The surface covered by this binder is a shallow, mixed patch on one face of a bacterial response regulator from Pedobacter, a member of a family of signalling proteins commonly switched by phosphorylation of an aspartate. Short helical stretches supply charged side chains of both signs, and the loops between them supply aromatic, aliphatic and small polar residues. The binder is a nanobody, a single antibody domain that reaches the target with its three CDR loops and part of its framework. All structures and binding outcomes described here were computed by a predictive model; none was measured in a laboratory.

The target chain, which may be one domain of the full protein, reads: MKRIIIVEDDEAISEATTLALEMSGHEVVVTNEVDSLFQLIYKFGPDIILMDYSIGNANGRKLCEEIKLELKYDNIKILLFSAAVSDESEFRNPLFKYFDGFVPKPYDLEDLLSKIDGQYEVN

The starting nanobody reads: QVQLVESGGGLVQPGGRLRLSCAASGFTGSISVMQWYRQSPGTERELVAAIFLKSDDPDYGDSVKGRFTISRDNAKTTVYLEMNSLKPEDTATYYCSAVSSDTHYWGRGTQVTVSS

Predicted structure:
């Protein structure tokens, strides 16, 4: 069981992903509001954040960097959740160095669940 | 039919400047992000710059930050890459890309060669 925040402004994607993760026994919270994200992290205490690259008016990569520079959040795994990165070679770009891994959109449900369960969280 | 057409590539000396353009057409859905990638023979494709069309926020790879500027013309769905202080390491085929409806589209590329 993992505590998961989904940071996503596409309601259909976030609803479908929430259902799939909850059916697998995970606890999920969704936000599309970047301004309150750090308060949500504090209150919810996530294990994993699924972070879209483009979140309404915000850059998810910059948010990931902000979170990772905070020492008290060292244990949070942040996965890039994006259509803009489709394979390992694109993810290896140093721009994404603060992400612990990625989940391409569209995703294979089995692949998503494997990455959430921590089998290969790095990259 | 969806098209991304790059232009503005060429041969330039080290320290020179180029401006690349990418014109998007034929998209039926909104475009969430437009990007520039580059690739040299024998290397993996590298993200150079991205611009998020809702926020107009740019993002740059570490190797080009401070030298390259991505921008766009909102009315035409045209994206530009201003390349300054060019180095031999910037030699590559530059590809425009766009994401629309969670599908990643690619242009055919334009060659940039930086040689003394």
């Amino acid at each position: 069981m993992k505590r998961i925040i989904i940071v996503e402004d596409d309601e259909a994607i976030s609803e479908a992903t929430t259902l799939a993760l909850e059916m697998s026994g995970h606890e999920v919270v969704v936000t599309n509001e970047v301004d309150s994200l750090f308060q949500l992290i504090y209150k919810f205490g996530p294990d994993i954040i699924l972070m879209d690259y483009s979140i309404g008016n915000a850059n998810g990569r910059k948010l990931c960097e902000e979170i990772k520079l905070e020492l008290k959040y060292d244990n949070i795994k942040i996965l890039l959740f994006s259509a803009a990165v489709s394979d390992e070679s694109e993810f290896r770009n140093p721009l994404f160095k603060y992400f612990d891994g990625f989940v391409p959109k569209p995703y294979d449900l089995e692949d998503l669940l494997s990455k959430i369960d921590g089998q290969y969280e790095v990259n | 039919q969806v098209q991304l057409v790059e232009s503005g590539g060429g041969l330039v000396q080290p320290g020179g400047r180029l401006r690349l353009s990418c014109a998007a057409s034929g998209f039926t859905g909104s475009i969430s992000v437009m990007q520039w990638y580059r690739q040299s023979p024998g290397t993996e494709r590298e993200l150079v710059a991205a611009i998020f069309l809702k926020s107009d926020d740019p993002d740059y790879g570490d190797s080009v930050k401070g030298r390259f500027t991505i921008s766009r013309d909102n009315a035409k769905t045209t994206v530009y890459l201003e390349m300054n202080s060019l180095k031999p390491e910037d030699t590559a085929t530059y590809y425009c890309s766009a994401v629309s409806s969670d599908t990643h589209y690619w242009g055919r590329g334009t060659q940039v060669t930086v040689s003394s």

Residues are numbered sequentially along each chain, not by an antibody scheme. In the starting model, the binder's framework residue Y37 hydrogen-bonded to the backbone of the target's A84 and lay against E90, E44 paired with R92, and L47 sat on L95 and F96. From CDR2, F52 covered the target's Y53, S54 and N59, D57 formed a salt bridge with K62, and D59 did the same with R61 while hydrogen-bonding to Y53 and N59. From CDR3, V99 and H104 rested on A84, and D102 lay against I13, close to the like charge of D10. Each step below changed the running best, beginning with this nanobody.

The first step combined F52I/D59E/V99P/D102E. It trimmed the aromatic ring over Y53, S54 and N59, lengthened the acid facing R61, put proline in place of the valine on A83 and A84, and lengthened the acid beside I13. With these four mutations, the binder was predicted to hold the target less firmly, and the starting design remained the running best. The model did not settle on a placement for the variant, so there were no new contacts to read and no one mutation could be blamed.

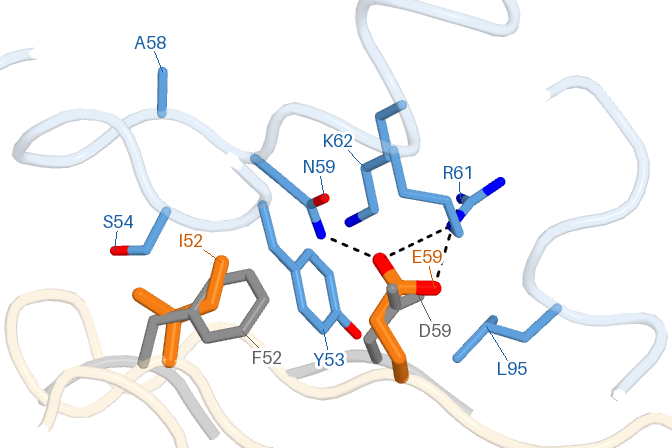
Close-up of F52I and D59E near the target's Y53, N59 and R61, with the old side chains in gray, the new ones in orange and the target's residues in blue. Dashes in these pictures mark polar contacts in a single prediction; a bond that most other predictions lack is treated as absent in the text.

The next step was a single mutation in CDR2, P58A. The proline had only grazed the target's K62. The P58A variant was expected to bind the target far more tightly than the running best, and it was carried forward. The alanine touched K62 no more than the proline had, but its neighbor D57 now lay against K62 and hydrogen-bonded to N59. Proline restricts the backbone, so its removal may have let this stretch of the loop settle better.

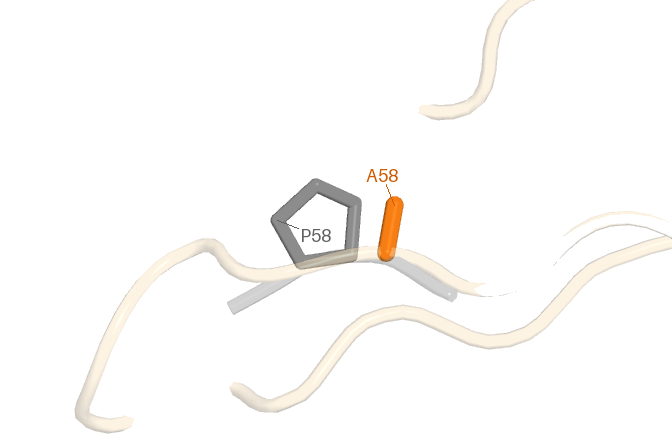
Close-up of P58A in CDR2, where no target residue lies close enough to be drawn.

A50L/D59E/H104P followed. A50 lay against the target's Y53, D59 held R61, Y53 and N59, and H104 hydrogen-bonded to the backbone of A83 while resting on A84. With the three mutations, the binder likely ranked below the running best, which was kept. L50 still met Y53, and E59 reproduced every listed contact of the aspartate. P104, however, only brushed A83 and K105, and D57 lost its packing on K62. Proline has no side-chain group to replace histidine's hydrogen bond, which may have contributed, although the mutations were not tested apart.

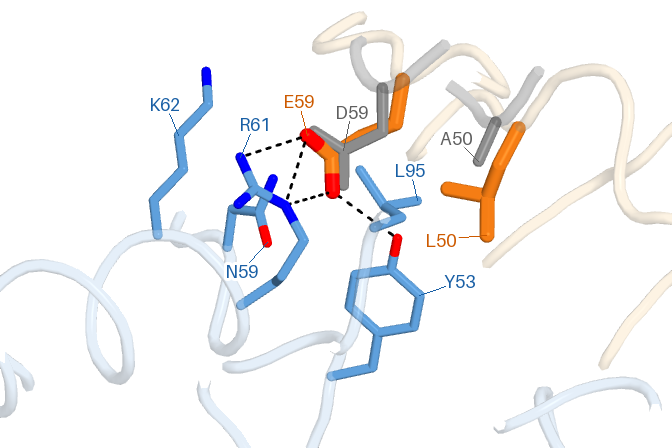
Close-up of A50L and D59E beside the target's Y53, N59, R61 and L95.

V33S changed CDR1 alone, exchanging a small greasy side chain for a small polar one. The valine had made only light contact with the target's Y53 and S54. Introducing V33S was predicted to lower binding to the target by a wide margin, so the mutation was dropped. S33 kept no steady contact. Losing a nonpolar surface beside Y53 probably mattered, though so light a contact does not fully account for so large a fall.

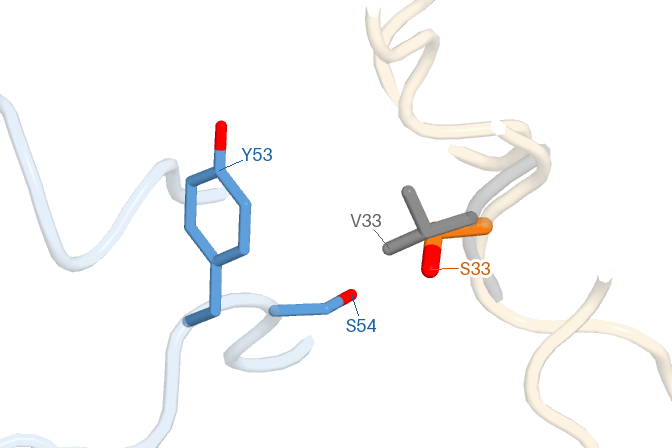
Close-up of V33S near the target's Y53 and S54.

D59F replaced the acid that bridged R61 and hydrogen-bonded to Y53 and N59 with a neutral aromatic residue. With D59F, the binder was predicted to hold the target much less firmly, and the running best stood. F59 packed on R61, P94 and L95, but the salt bridge and both hydrogen bonds were gone. The whole binder shifted, and Y37 lost its contacts with A84 and E90. The likely reason is that phenylalanine cannot supply the negative charge that R61 had been paired with.

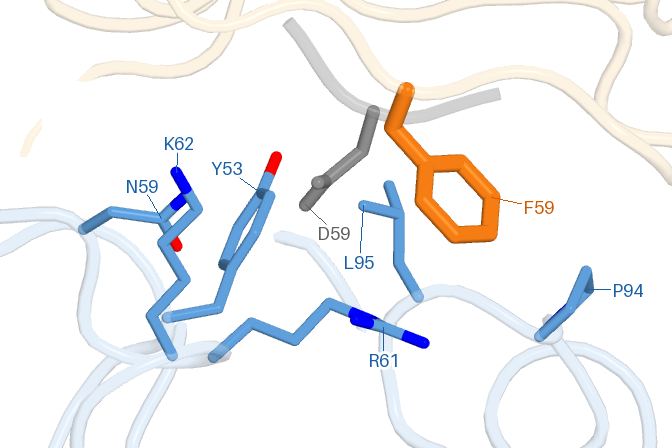
Close-up of D59F with the target's Y53, N59, R61, P94 and L95.

V99F enlarged a CDR3 side chain that had been resting on the target's A84. The V99F variant was expected to bind the target far less tightly than the running best, and it was not kept. The binder moved, F99 landed on E90, R92 and N93, and Y37 and E44 lost their partners at A84, E90 and R92. The phenylalanine was probably too bulky for the place valine had occupied.

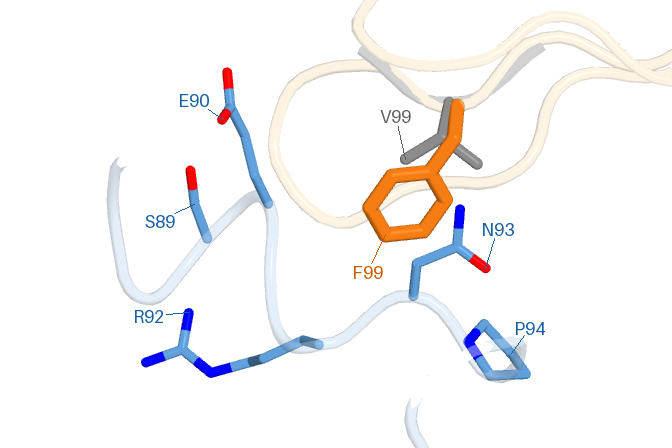
Close-up of V99F near the target's E90, R92 and N93, with the old binder laid onto the new pose.

S32D/V33I/D102S/H104K changed two positions in CDR1 and two in CDR3. S32 and V33 had touched the target only lightly, at S54 and Y53. D102 bridged K105 but sat near the acids E8, D10 and D52, and H104 held A83 and A84. With these mutations, the binder likely ranked above the running best, by a plain margin, and the variant took its place. I33 now packed on Y53 and S54, and S102 made only light contacts. K104 hydrogen-bonded to the backbone of A84 and formed a salt bridge with E90. That new pairing of opposite charges may have helped, but the four mutations share the credit.

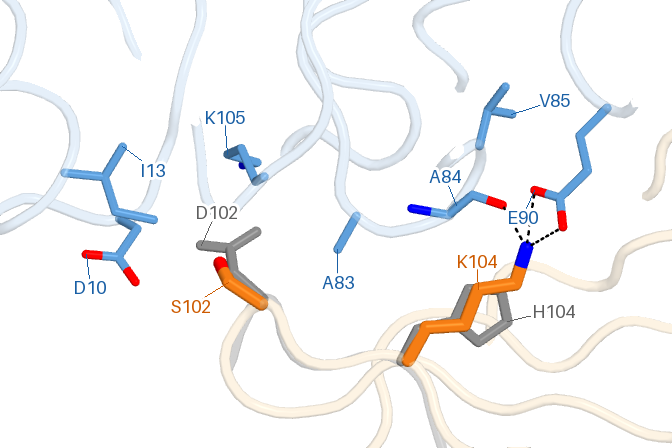
Close-up of D102S and H104K beside the target's D10, A84, E90 and K105.

F52Y added a single hydroxyl to the ring that covered the target's Y53, S54 and N59. Introducing F52Y was predicted to lower binding to the target by a wide margin, and phenylalanine stayed. Y52 kept the packing and even gained hydrogen bonds to Y53 and N59, while D59 lost its own bond to Y53. That exchange hardly explains the size of the drop; a polar group may simply be costly in a spot that phenylalanine filled without one.

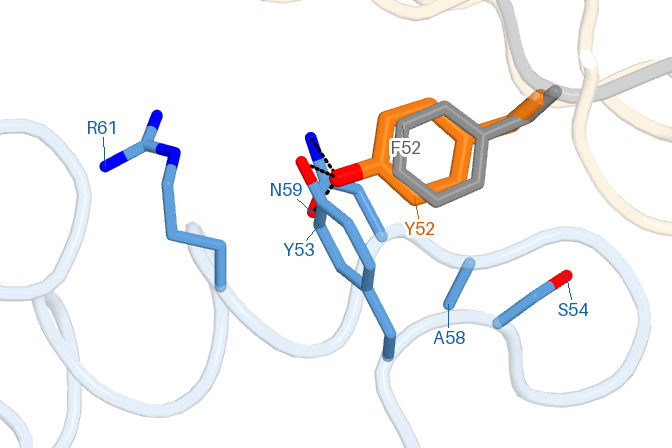
Close-up of F52Y over the target's Y53, S54 and N59.

F52H/S102G/T103N/K104Y altered the same CDR2 position and three neighbors in CDR3. F52 covered Y53, S54 and N59, S102 and T103 made only glancing contacts, and K104 paired with E90. With the four mutations, the binder was predicted to hold the target much less firmly, and none was retained. H52 reached only Y53, N103 had no steady contact, and Y104 still met A84 and E90 but without a salt bridge. Lost charge pairing at E90 is one plausible contributor among several.

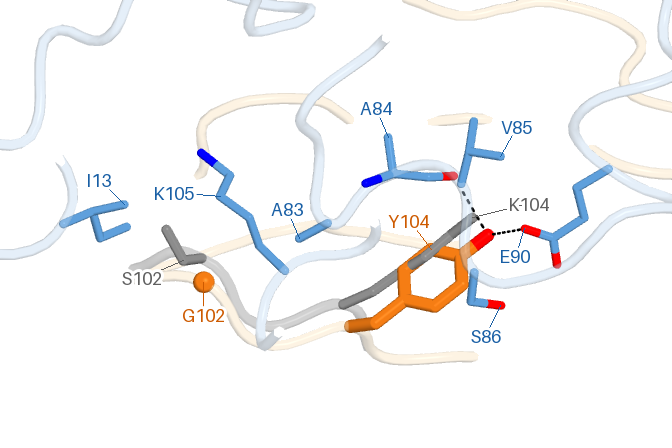
Close-up of S102G and K104Y near the target's A83, A84, E90 and K105.

F52I/K54A/D56G reshaped CDR2. F52 had its usual cover over Y53, S54 and N59, K54 bridged D9 and lay on G56, and D56 had no steady contact. The F52I/K54A/D56G variant was expected to bind the target more tightly than the running best, by a plain margin, and became the new one. I52 kept all the phenylalanine's contacts. A54 gave up the salt bridge but packed on N57, S55 hydrogen-bonded to the backbone of N57, and the backbones of D32 and A58 bonded to S54 and K62. Smaller side chains may have let the loop sit closer, though the three mutations cannot be separated.

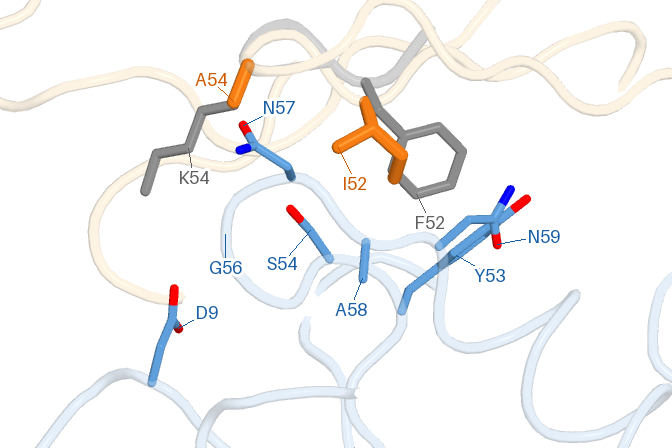
Close-up of F52I and K54A with the target's D9, Y53, S54, N57 and N59.

D32V/I33P/S55Y/D57Y touched both CDR1 and CDR2. D32 made its backbone hydrogen bond to S54, I33 lay on Y53, S55 held N57, and D57 bridged K62. With these mutations, the binder likely ranked far below the running best, which was left unchanged. No dependable placement emerged, so the contacts offer no explanation. The loss of the negative charge facing K62 is one possible factor.

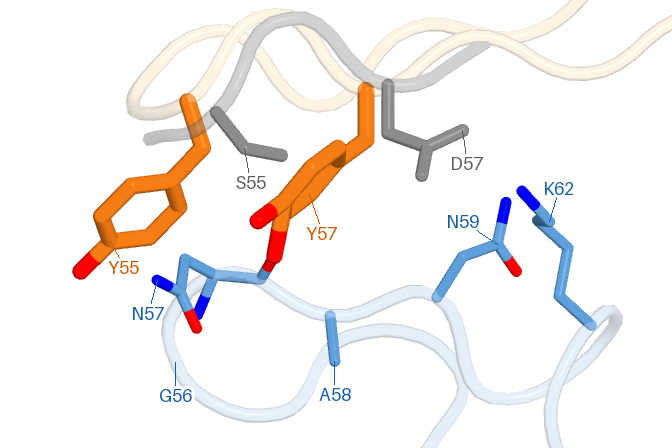
Close-up of S55Y and D57Y near the target's N57, N59 and K62.

D32E/I52V/A54Q/D57E made milder exchanges at four positions. D32 bonded to S54 through its backbone, I52 covered Y53, S54 and N59, A54 rested on N57, and D57 bridged K62. Introducing the four together was predicted to lower binding to the target, by a plain margin, and they were set aside. E32 kept the backbone bond but came near the like charge of the target's D52. V52 lost Y53, Q54 gained G56, and E57 turned to N59. The missing salt bridge to K62 may have weakened the variant, but its share is unknown.

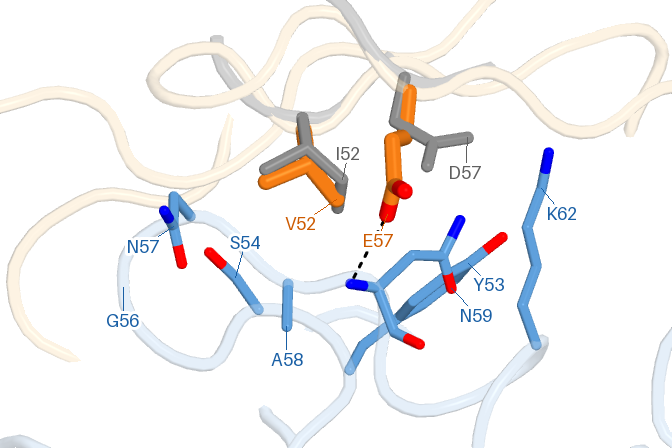
Close-up of I52V and D57E beside the target's Y53, S54, N59 and K62.

I33V/S102D/K104E restored two earlier side chains and reversed a charge. I33 lay on Y53, S102 lightly touched I13, A83, K105 and P106, and K104 paired with E90. With the three mutations, the binder was predicted to hold the target much less firmly, and the running best was retained. V33 only grazed S54. D102 regained its bridge to K105, again close to E8, D10 and D52, while E104 faced E90. Acid against acid at that last contact probably counted against the variant.

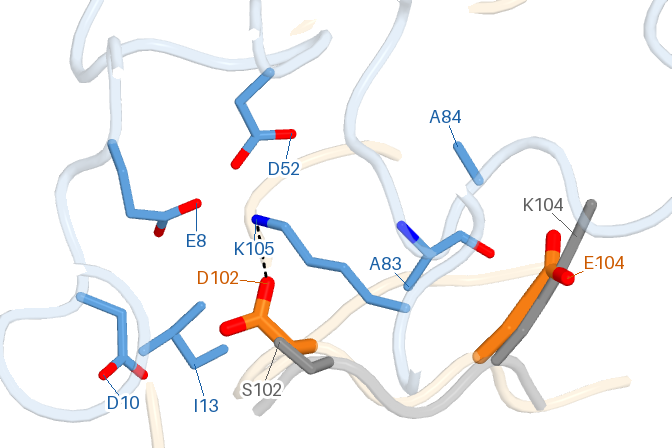
Close-up of S102D and K104E with the target's D10, D52, A84 and K105.

Q35G/A54Y/D59E/K104D spread its changes over all three CDRs. Q35 lightly touched Y53 and A84, A54 lay on N57, D59 held R61, Y53 and N59, and K104 paired with E90. The variant was expected to bind the target far less tightly than the running best, and it was discarded. The model again reached no trustworthy placement. Swapping lysine for an acid opposite E90 could have contributed, but the result cannot be divided among the four.

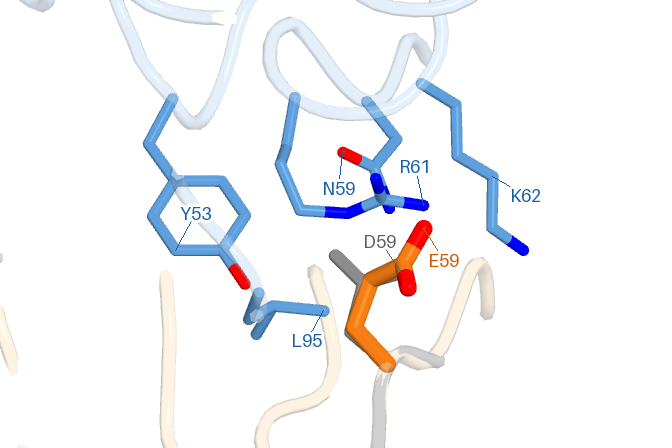
Close-up of D59E beside the target's Y53, N59 and R61, with the variant laid onto the earlier design's pose.

S102V tested one CDR3 position alone. The serine had made light contact with I13, A83, K105 and P106. With S102V, the binder likely ranked alongside the running best, and serine was kept. V102 packed more fully on I13 and K105, yet no advantage was predicted. This edge of the interface appears to tolerate either side chain.

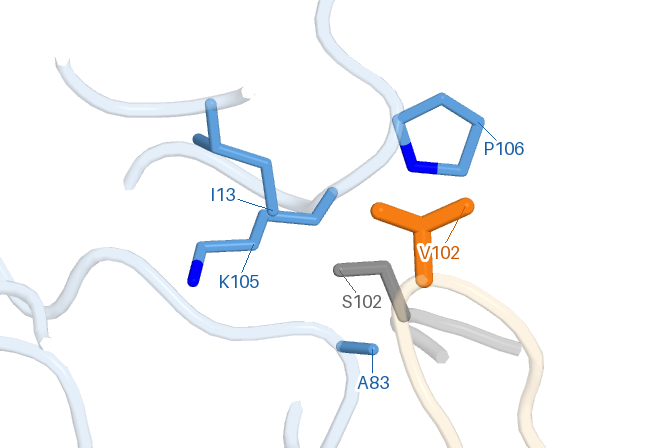
Close-up of S102V near the target's I13, A83, K105 and P106.

I52F/S102D/K104R brought back two former residues and exchanged one positive side chain for another. I52 covered Y53, S54 and N59, S102 made its light contacts, and K104 held A84 and E90. Introducing the trio was predicted to lower binding to the target, by a plain margin, and the running best was unchanged. F52 kept the same packing, D102 bridged K105 among nearby acids, and R104 kept the lysine's contacts and added a hydrogen bond to S86. Elsewhere, D32 lost its bond to S54, and A54 and S55 lost N57. Those losses may outweigh the gains, but the contacts do not show which mutation caused them.

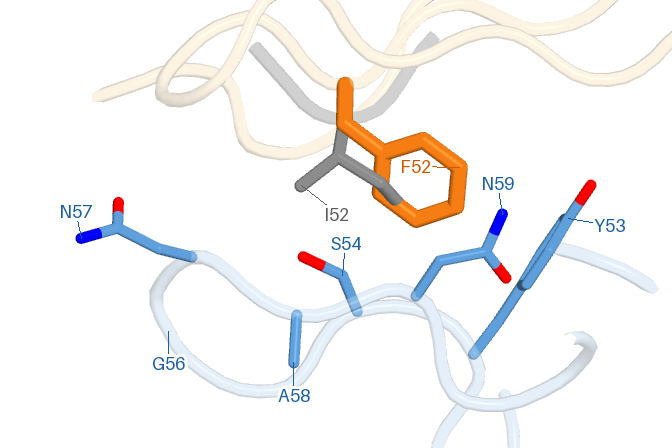
Close-up of I52F over the target's Y53, S54, N57 and N59.

D32G/V99F/S102T combined one CDR1 change with two in CDR3. D32 bonded to S54 through its backbone, V99 rested on A83 and A84, and S102 touched its neighbors lightly. With these mutations, the binder was predicted to hold the target much less firmly, and the variant went no further. G32 kept the backbone bond, and T102 packed on P106. F99 kept A83 but lost A84, while Y37 lost its packing on E90 and K104 its packing on A84. The bulk of phenylalanine at 99 is a reasonable suspect, though not an isolated one.

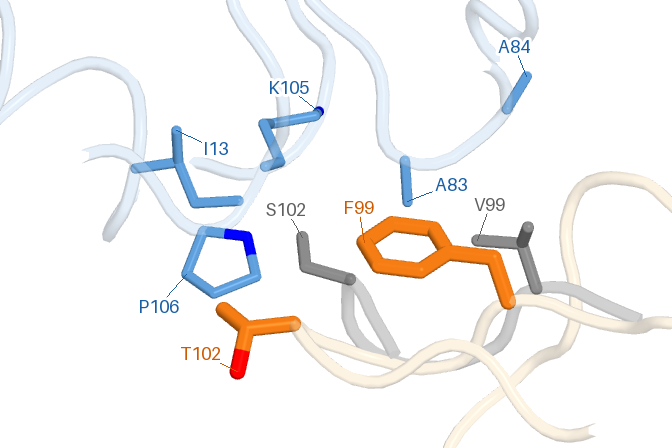
Close-up of V99F and S102T near the target's A83, A84, K105 and P106.

S55K/A58Y/D59A changed three CDR2 residues: S55, which held N57; A58, whose backbone bonded to K62; and D59, which bridged R61. The S55K/A58Y/D59A variant was expected to bind the target far less tightly than the running best, and it was rejected. The binder shifted, K55 reached S54, A58 and N59, Y58 barely met L95, and A59 lay on P94 and L95. With no acid left at 59, the bridge to R61 was lost, a likely part of the decline.

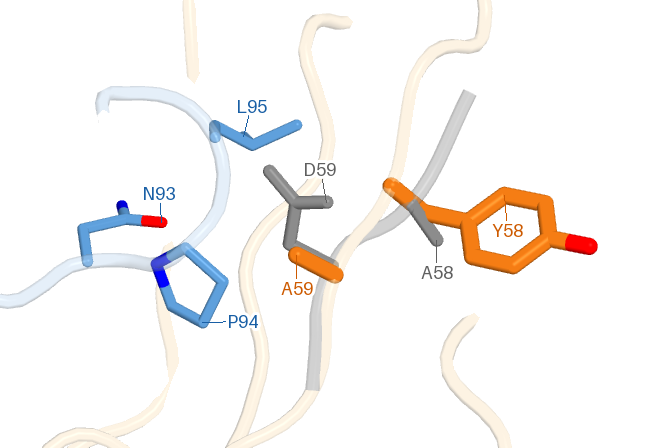
Close-up of A58Y and D59A near the target's N93, P94 and L95, with the old binder laid onto the new pose.

The best design overall was therefore the one reached with F52I/K54A/D56G, which also carried P58A and S32D/V33I/D102S/H104K. It was predicted to bind far more tightly than the starting nanobody, and its modelled interface was a confident one. Its sequence reads: QVQLVESGGGLVQPGGRLRLSCAASGFTGSIDIMQWYRQSPGTERELVAAIILASGDADYGDSVKGRFTISRDNAKTTVYLEMNSLKPEDTATYYCSAVSSSTKYWGRGTQVTVSS

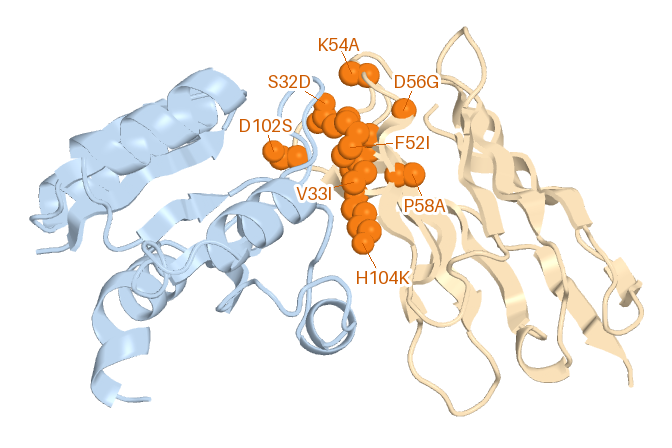
The whole final complex, with the target in pale blue, the binder in pale orange and the side chains that differ from the start as orange spheres.

Taken together, the predictions favor a binder that meets this target with well-placed charges around a small nonpolar center. The clearest charge is an acid at binder position 59, facing the target's R61, Y53 and N59. Phenylalanine there was costly on its own, and alanine appeared in a losing group. Glutamate could copy the contacts but was only ever tried in losing company, so aspartate is the safer choice. Aspartate at 57, opposite K62, also looks worth keeping, though its replacements were never tested alone.

Near Y53, position 33 favors a nonpolar side chain: serine alone was costly, and isoleucine arrived in a group that improved the design. Position 52 also favors a nonpolar residue, with tyrosine a clear risk and isoleucine preferred only tentatively over phenylalanine. Valine at 99 suits the small A83 and A84 surface, where phenylalanine alone was damaging. Alanine is strongly favored over proline at 58, while the small residues at 54 and 55 have support only from combined changes.

At 104, a positive side chain suits E90, and lysine has the best support; acids there came only in losing groups. Position 102 is more forgiving, since serine and valine were predicted to do equally well, while an acid can reach K105 but also lies near the target's own acids. The framework contacts through Y37, E44 and L47 were never mutated, but several poor variants lost some of them, so a new side chain is best judged also by whether it leaves the rest of the binder in place.